Side-chain requirements of a nanobody binding a LytTR family transcriptional regulator

The site on this LytTR family transcriptional regulator poses a mixed chemical problem. A binder has to accommodate a run of glutamates, a nearby arginine and several polar loops, while also covering the hydrophobic side chains that lie among them. All structures and binding changes described here are predictions of a computational model, and none is an experimental observation.

Target sequence: MDWDGNFSLMVDSEGQAGFRTIHADDILFFCVQQNQIIAHTLEEELFTGWYSLDRLWQALKLSDPRFYRTDRVYIVNLSKIKKLDREWGKIYFTEDPGPTSKHCYVARLKLSEVQSRITSLAAEGLS

Starting nanobody: EVQLVESGGGVVQPGGSLRLSCVASRIILSTKSMAWYRQTPGNQRDWLATIQSSGRLNYADSVKGRFTVSRDNAKNTVYLQMNSLRPEDTALYYCRDLIGNYWGQGTLVTVSS

Predicted complex (target, then binder):
């Protein structure tokens, strides 16, 4: 079954602004906030309309190998990582992050798997 | 505690203009998707406009061309410029941090002859 990599996402939580189409190539990560799942791009924060990160992860892990559930509340597009602070398990998506730069986290027990997957994606030309 | 405070509401004649301000404390607005809503008695809050963290703008059809959202990051403030006001624009106007789900107290706009 082919998935085209597109997400239909909302600008507001009530859907009054309708949908925006965002391709998986532009997604940095999904996170849980206020019992909703938010998709982050470099410049936007959009509502998925999903309420279970686990269900999103089950579907996404079979559809796009770049995504990985790094933490209880994060699913990260590993091909978008520019900096990983292994001491704190902190992921950045820009080369020179500042105080307001988007970031997320990797659980300590998953650090080695995340690094292995980043290396594999780079070897396959997917990063 | 996060606070959003709207101001700039008042009484204006049809065809007039007002600029509303939303000043935030304890959050940085330049990293937030912010929106303006309005409410008339007995009705739900209606979405009017959104400014994404990137500066991308979206408007409801009912205000497109008449209302403009802008942001001044140095003042941690979001604005709603309202032009060509009509009596049906009479409402309590709110700003909102969309992701954080914080609302201001509202500022009243009355458009009457």
């Amino acid at each position: 079954m082919d998935w085209d990599g597109n997400f239909s996402l909302m600008v507001d939580s009530e859907g009054q602004a309708g949908f925006r189409t965002i391709h998986a190539d532009d997604i940095l990560f999904f996170c849980v906030q206020q019992n909703q799942i938010i998709a982050h791009t470099l410049e936007e924060e959009l509502f998925t309309g999903w309420y279970s990160l686990d269900r999103l992860w089950q579907a996404l892990k079979l559809s796009d190998p770049r995504f990985y559930r790094t933490d209880r509340v994060y699913i990260v597009n590993l091909s978008k990582i520019k900096k990983l602070d292994r001491e704190w398990g902190k992921i950045y998506f820009t080369e020179d992050p500042g105080p307001t730069s988007k970031h997320c986290y990797v659980a300590r027990l998953k650090l080695s798997e995340v690094q292995s997957r980043i290396t594999s994606l780079a070897a396959e030309g997917l990063s | 505690e996060v606070q959003l405070v709207e101001s700039g509401g008042g009484v204006v004649q049809p065809g007039g203009s007002l600029r509303l301000s939303c000043v935030a404390s304890r959050i940085i607005l330049s990293t937030k998707s912010m929106a303006w809503y309005r409410q008339t008695p007995g009705n739900q809050r209606d979405w009017l406009a959104t400014i994404q963290s990137s500066g991308r703008l979206n408007y409801a059809d009912s205000v497109k061309g008449r209302f403009t959202v802008s942001r001044d990051n140095a003042k941690n403030t979001v604005y709603l410029q309202m032009n060509s006001l009509r009596p049906e624009d009479t409402a309590l106007y709110y700003c909102r941090d969309l992701i954080g789900n914080y609302w201001g107290q509202g500022t009243l706009v009355t458009v009457s002859s």

Residues are numbered sequentially along each chain, not by an antibody scheme. In the starting model, binder Ser33 (CDR1) and Ser53 (CDR2) hydrogen bond to target Glu45, and binder Arg56 (CDR2) pairs with target Glu44. In CDR3, Arg96 engages target Ser13 and Glu14, while Leu98 and Ile99 cover target Phe47. Framework Tyr37 and Trp47 meet the target loop from Glu14 to Ala17. Every mutation is made in the binder, and each variant is compared with the current lead, initially this design.

(1) When isoleucine in place of Leu98 is modeled, the complex is destabilized. This CDR3 leucine rests against target Phe47, and the variant has no reliably predicted binding mode. Moving the branch closer to the backbone may spoil the fit in this setting, although hydrophobicity is preserved.

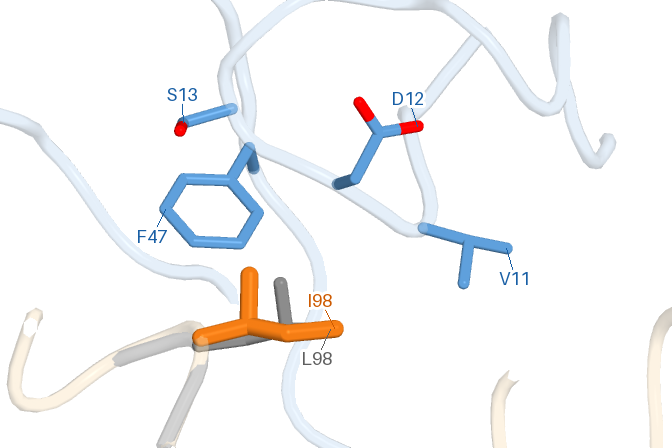
Isoleucine in place of Leu98, overlaid on the earlier pose near target Val11, Asp12, Ser13 and Phe47, with the old side chain gray, the new one orange and target residues blue. Throughout, dashed lines are the polar contacts of just the one model drawn; the discussion ignores those that don't recur across predictions.

(2) Leucine in place of Gln52 merits a look, because it is predicted to impair binding severely. The CDR2 glutamine only grazes target Val11, Glu44, Glu45 and Leu46, and the model cannot place the variant with confidence. A bulky nonpolar group may be hard to fit beside these glutamates.

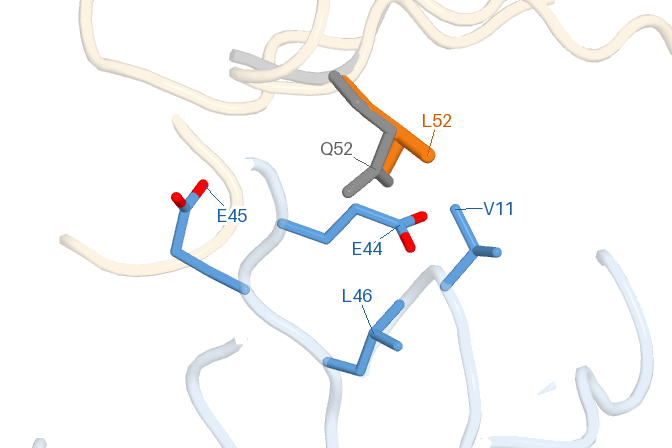
Leucine in place of Gln52, overlaid on the earlier pose near target Val11, Glu44, Glu45 and Leu46.

(3) With serine in place of Thr31, valine in place of Ser53, asparagine in place of Ile99 and proline in place of Gly100, the nanobody is expected to be a far inferior binder. No dependable pose emerges. Valine lacks the hydroxyl that Ser53 offers target Glu45, and asparagine is a polar substitute for an isoleucine lying against target Gln33, Ile38, Glu45 and Phe47. Either could be costly, but the mutations are not tested separately.

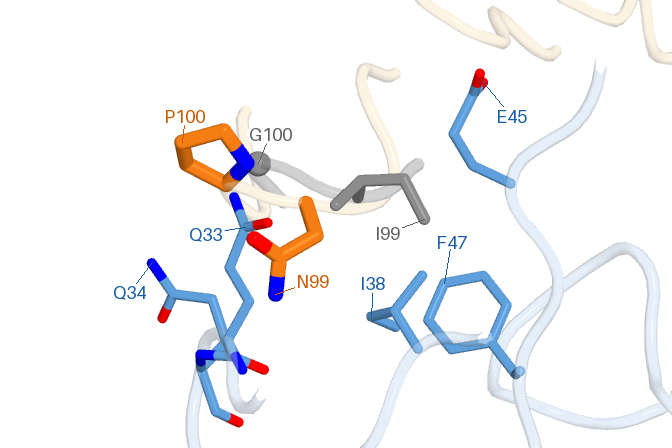
Asparagine in place of Ile99 and proline in place of Gly100, overlaid on the earlier pose near target Gln33, Gln34, Ile38, Glu45 and Phe47.

(4) When methionine in place of Gln52 is modeled, the complex is strongly destabilized. Its geometry is again uncertain. Methionine is unbranched and flexible, so the problem beside target Glu44 and Glu45 seems to be nonpolar bulk more than the particular shape of leucine.

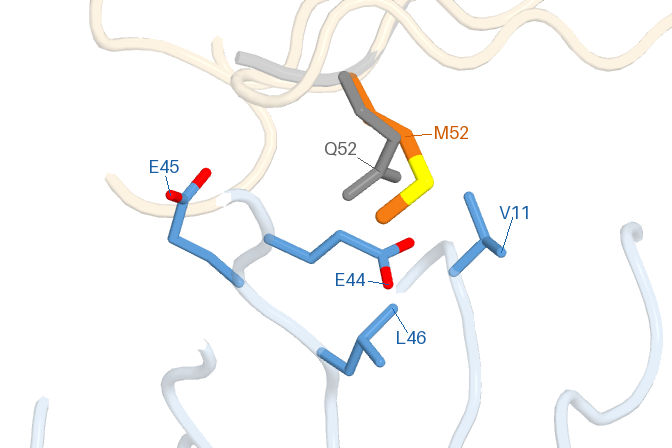
Methionine in place of Gln52, overlaid on the earlier pose near target Val11, Glu44, Glu45 and Leu46.

(5) Lysine in place of Ser54 is of interest because it leaves predicted binding about the same. Both side chains at this CDR2 position lie against target Glu43. The lysine forms no salt bridge, which may explain why its charge brings no benefit. The starting design remains the current lead.

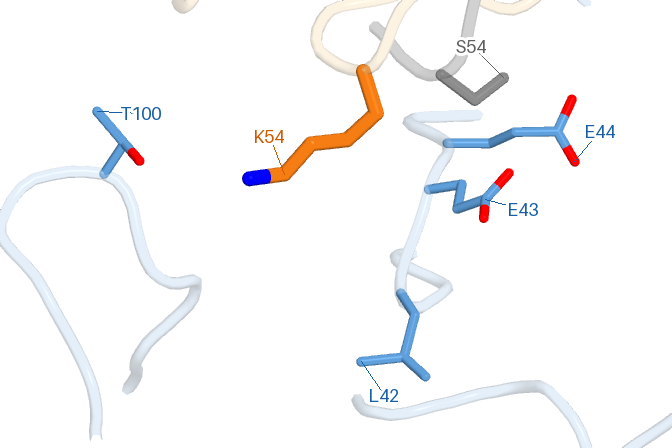
Lysine in place of Ser54, with target Leu42, Glu43, Glu44 and Thr100.

(6) With alanine in place of Gln52, the nanobody is predicted to be a superior binder. The methyl group settles against target Glu44, which glutamine only brushed. Binder Asn58 gains a hydrogen bond to target Arg20, while binder Ser33 loses its bond to Glu45. The smaller residue probably lets CDR2 seat more closely. This variant becomes the current lead.

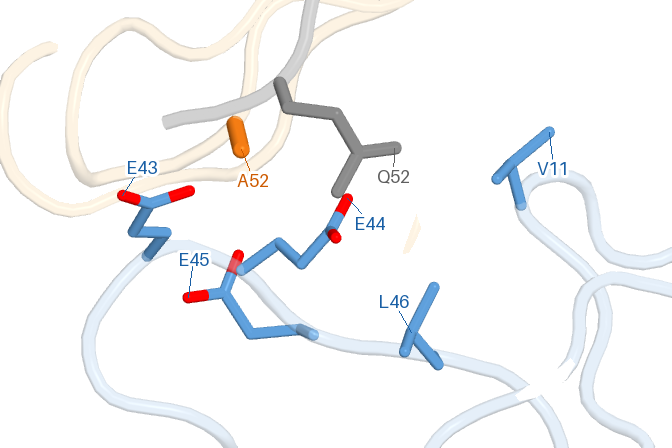
Alanine in place of Gln52, with target Val11, Glu43, Glu44, Glu45 and Leu46.

(7) When leucine in place of Asn58 is modeled, the complex is destabilized. Leucine keeps this CDR2 position in contact with target Val11 but cannot hydrogen bond to Arg20. Binder Ala52 also leaves target Glu44, and Trp47 leaves Val11 and Asp12. New contacts from binder Ser33, Thr50 and Ser53 do not compensate, suggesting that position 58 needs a polar group.

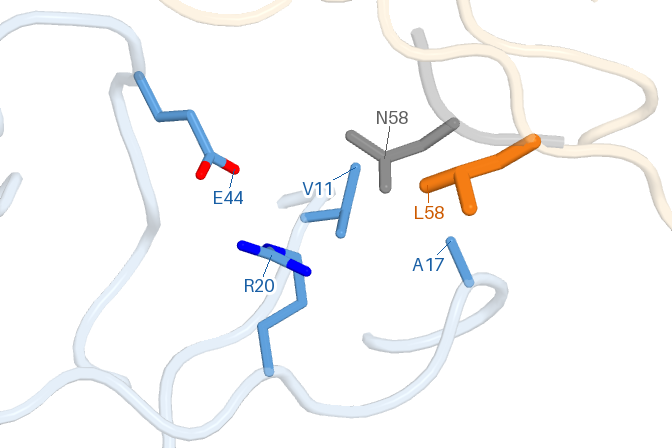
Leucine in place of Asn58, with target Val11, Ala17, Arg20 and Glu44.

(8) Lysine in place of Ser33 deserves attention, because it is predicted to improve binding greatly. The serine hardly reaches target Glu45. Lysine hydrogen bonds to the backbone of Val11 and Glu45, lays its chain against those residues and Phe47, and forms a salt bridge with Glu44. Its hydrocarbon stem and charged tip appear well matched to this mixed surface. Binder Thr50 gains contact with Val11 as Trp47 loses it, and the Leu98 backbone bonds to target Gln36. The variant becomes the current lead.

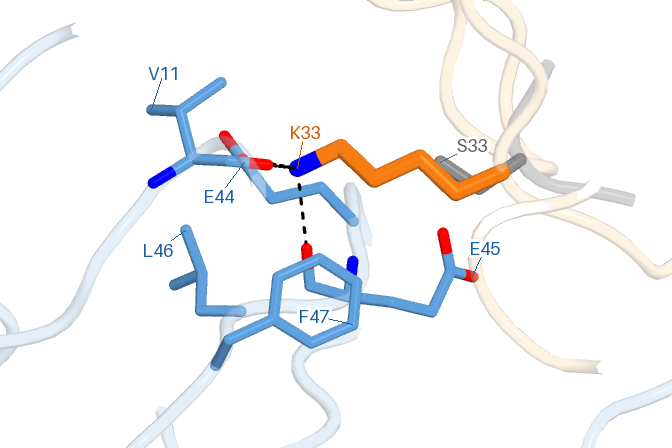
Lysine in place of Ser33, with target Val11, Glu44, Glu45, Leu46 and Phe47.

(9) With lysine in place of Thr50, phenylalanine in place of Ala52, asparagine in place of Arg56 and valine in place of Ile99, the nanobody is expected to be a much poorer binder. The model finds no convincing arrangement. The mutations put charge beside target Val11, add bulk at position 52, remove salt bridges to target Glu43 and Glu44, and shorten the side chain facing target Ile38. Their shares of the loss are unknown.

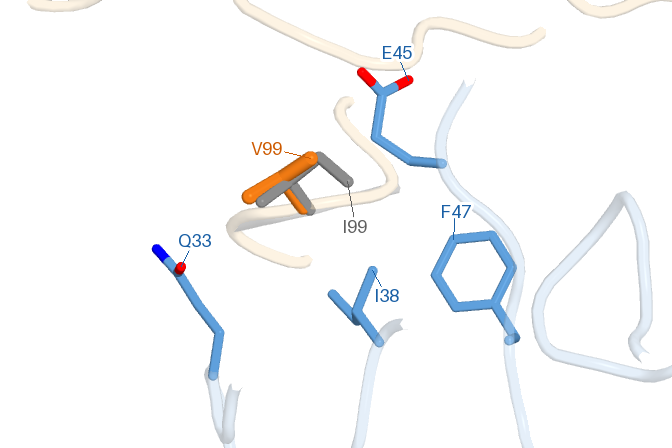
Valine in place of Ile99, overlaid on the earlier pose near target Gln33, Ile38, Glu45 and Phe47.

(10) When serine in place of Thr31, asparagine in place of Lys33, serine in place of Arg56 and valine in place of Asn58 are modeled together, the complex is strongly destabilized. The binder docks differently. Asn33 retains the hydrogen bonds to the target backbone but not the salt bridge with Glu44, and Ser56 makes no lasting contact. Ser31 leaves target Thr100, Val58 moves from Val11 and Arg20 to Ala17, and binder Tyr37 trades Glu14 for Gln16. A new salt bridge from binder Lys32 to Glu45 does not offset these changes, and no single mutation can be blamed.

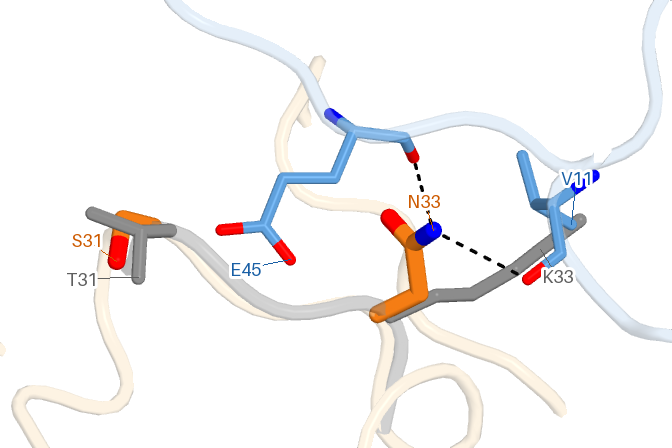
Asparagine in place of Lys33 and serine in place of Thr31, with the old binder overlaid on the new pose near target Val11 and Glu45.

(11) Methionine in place of Ala52 is informative because it sharply impairs predicted binding. Alanine fits against target Glu44, whereas the methionine variant yields no trustworthy pose. This agrees with the earlier inference that nonpolar bulk fits poorly here.

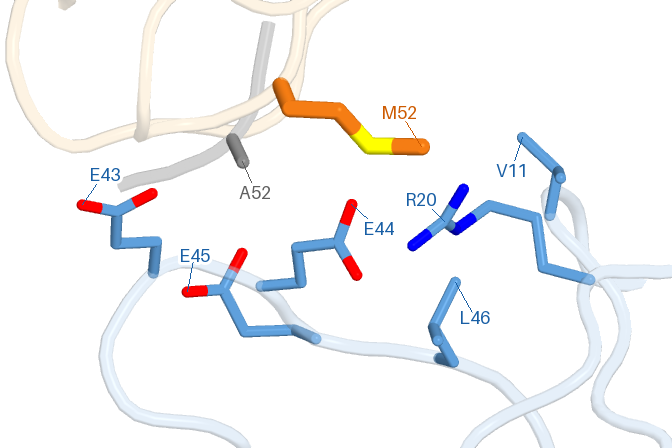
Methionine in place of Ala52, with target Val11, Arg20, Glu43, Glu44, Glu45 and Leu46.

(12) With threonine in place of Ala52, the nanobody is predicted to be an inferior binder. Threonine keeps the contact with target Glu44 and adds a hydrogen bond to the Glu43 backbone. However, binder Lys33 loses its salt bridge, Tyr37 its bond to target Glu14, and Trp47 its contact with Asp12. Even modest enlargement seems to disturb the wider interface.

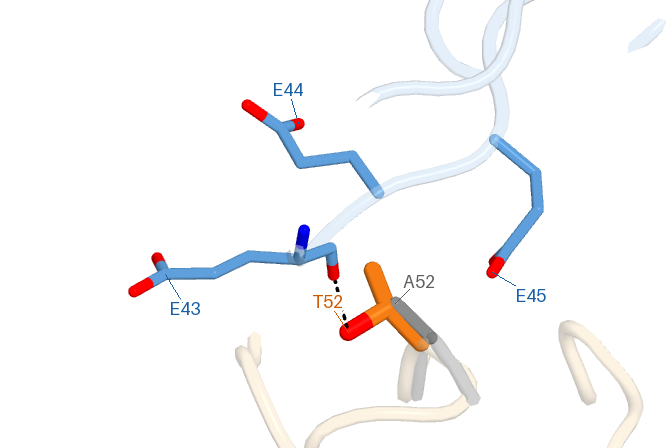
Threonine in place of Ala52, with target Glu43, Glu44 and Glu45.

(13) When histidine in place of Asn58 is modeled, the stability of the complex is essentially unaffected. The ring lies against target Val11 and Arg20 and hydrogen bonds to Glu44, whereas asparagine bonds to Arg20. One polar interaction apparently substitutes for the other, and the current lead is unchanged.

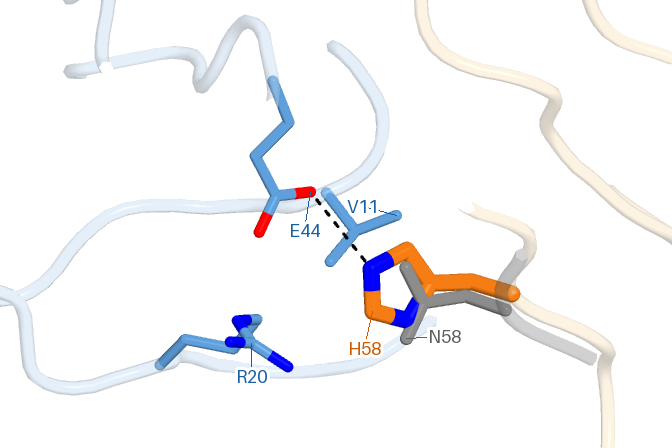
Histidine in place of Asn58, with target Val11, Arg20 and Glu44.

(14) The combination of aspartate in place of Ser30, phenylalanine in place of Arg56, histidine in place of Asn58 and isoleucine in place of Leu98 merits a look, because it improves predicted binding. Phe56 lies against target Glu44, giving up salt bridges with Glu43 and Glu44 but removing a positive charge near target Arg20. His58 again bonds to Glu44. Ile98 touches target Asp12 as well as Phe47 but loses the backbone bond to Gln36, and Asp30, like serine, only skims target Thr100. Binder Lys33 loses its salt bridge and its packing against Val11.

Histidine alone was neutral and isoleucine alone was unfavorable in the starting design, so the gain may come from the other mutations or from the combination. All four are carried into the current lead.

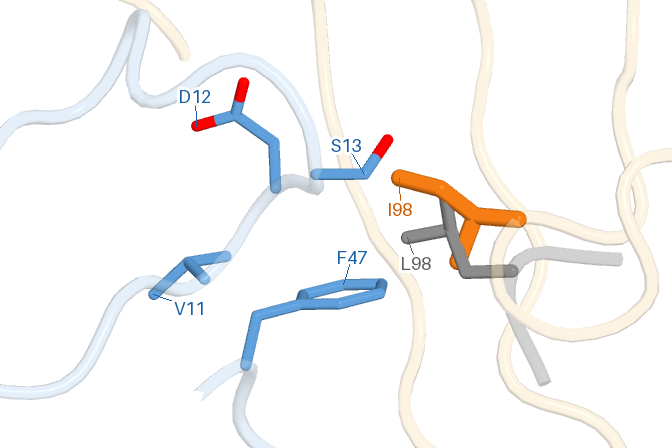
Isoleucine in place of Leu98, with target Val11, Asp12, Ser13 and Phe47.

(15) With lysine in place of Ser54, now in this background, the nanobody is expected to be an equivalent binder. Serine touches target Glu43 and bonds to its backbone. Lysine instead hydrogen bonds to target Thr100 and lies against Lys102. The exchange appears even, and serine is retained.

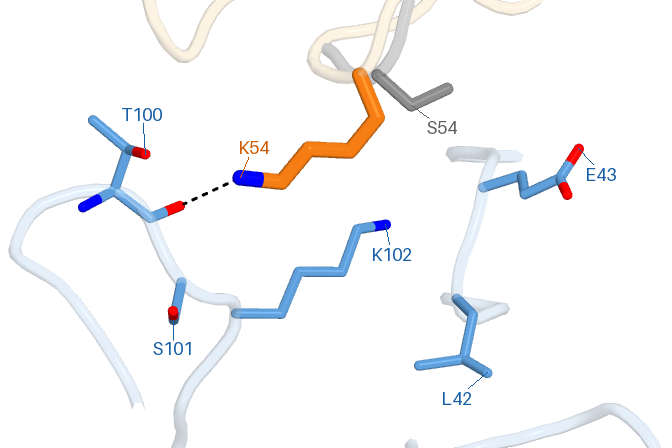
Lysine in place of Ser54, with target Leu42, Glu43, Thr100, Ser101 and Lys102.

(16) When glutamine in place of Phe56 is modeled, the complex is strongly destabilized. Glutamine still touches target Glu44, and the only contact lost is between binder Thr50 and target Val11, which hardly explains so large an effect. The broad, rigid ring may cover the glutamate's aliphatic portion better than a flexible amide does.

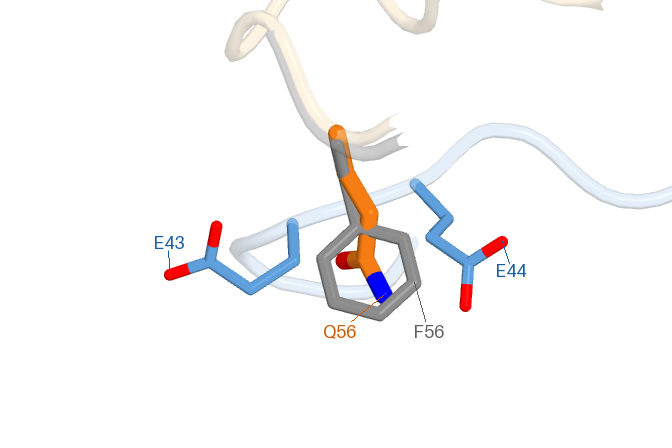
Glutamine in place of Phe56, with target Glu43 and Glu44.

(17) Tryptophan in place of Thr31 is of interest because it is predicted to impair binding. Both residues at this CDR1 position rest against target Thr100, so the much larger ring finds no new partner. The contacts do not account for the loss.

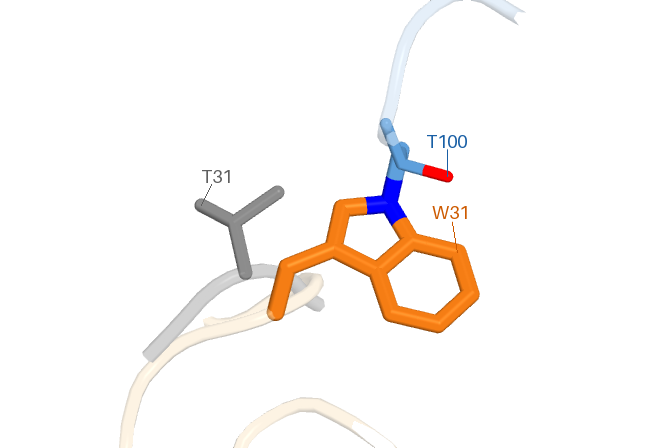
Tryptophan in place of Thr31, with target Thr100.

(18) With valine in place of His58, the nanobody is predicted to be a far inferior binder. Valine gives up target Val11, Arg20 and the hydrogen bond to Glu44, touching Ala17 instead as the binder reorients. Binder Lys33 regains packing against Val11 but loses it against Glu45, Thr31 leaves target Thr100, and Tyr37 loses its bond to Glu14. As with leucine, a purely nonpolar side chain seems unable to anchor this position.

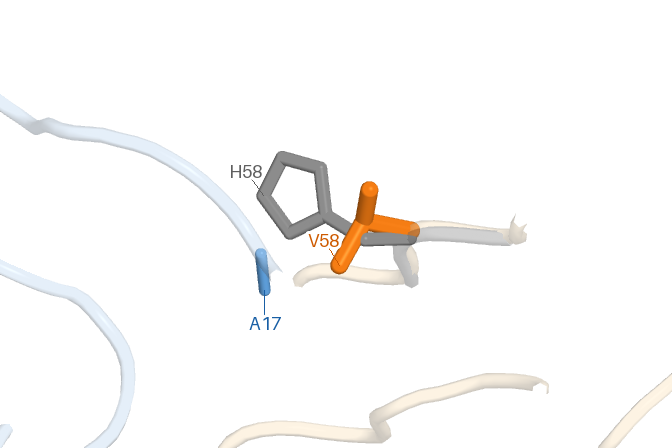
Valine in place of His58, with the old binder overlaid on the new pose near target Ala17.

(19) When serine in place of Thr31, valine in place of Ala52, lysine in place of Arg96 and arginine in place of Gly100 are modeled together, the complex is strongly destabilized. No binding mode is predicted with assurance. Valine enlarges position 52, lysine lacks the guanidinium with which Arg96 engages target Ser13 and Glu14, and arginine adds bulk near target Gln34. The individual effects cannot be separated.

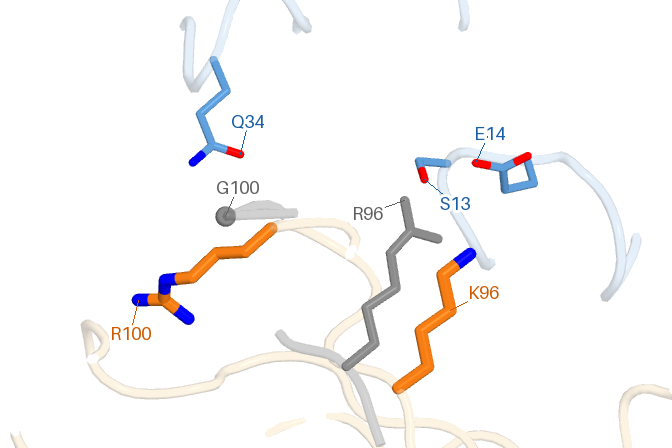
Lysine in place of Arg96 and arginine in place of Gly100, overlaid on the earlier pose near target Ser13, Glu14 and Gln34.

The best design overall is variant 14, which carries Asp30, Lys33, Ala52, Phe56, His58 and Ile98. It is predicted to bind far better than the starting nanobody, with a confidently modeled interface.

Final sequence: EVQLVESGGGVVQPGGSLRLSCVASRIILDTKKMAWYRQTPGNQRDWLATIASSGFLHYADSVKGRFTVSRDNAKNTVYLQMNSLRPEDTALYYCRDIIGNYWGQGTLVTVSS

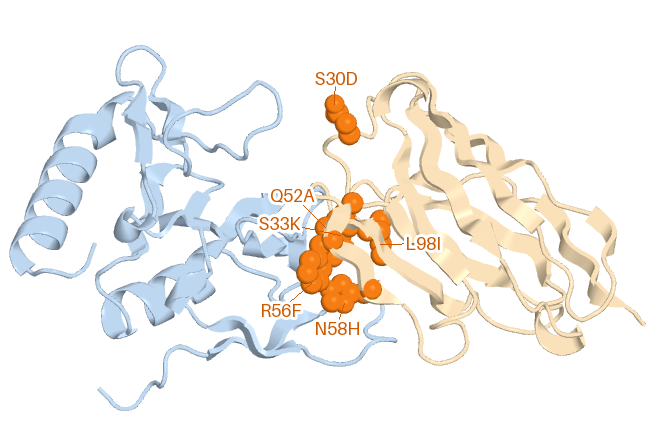
The final complex, with the target pale blue, the binder pale orange and the side chains that differ from the start as orange spheres.

The predictions favor a binder organized around target Val11 and the stretch from Glu43 to Phe47. At binder position 33 they favor lysine, which reaches the backbone of Val11 and Glu45, although its salt bridge does not persist in the final design. Position 52 does best as alanine. Position 56 prefers phenylalanine to glutamine against Glu44, and position 58 suits a hydrogen-bonding residue, histidine or asparagine, among Val11, Arg20 and Glu44. Position 54 accepts serine or lysine, and the merit of isoleucine over leucine at 98 may depend on the background.

The final model also keeps binder Ser53 bonded to target Glu45, Ile99 against Ile38 and Phe47, and Arg96, Tyr37 and Trp47 along the target loop from Asp12 to Ala17, though none of these is tested alone. The predictions argue against enlarging position 52, especially with nonpolar bulk, against leucine or valine at 58, and against tryptophan at 31. Added positive charge appears useful on this acidic surface only where the side chain also fits.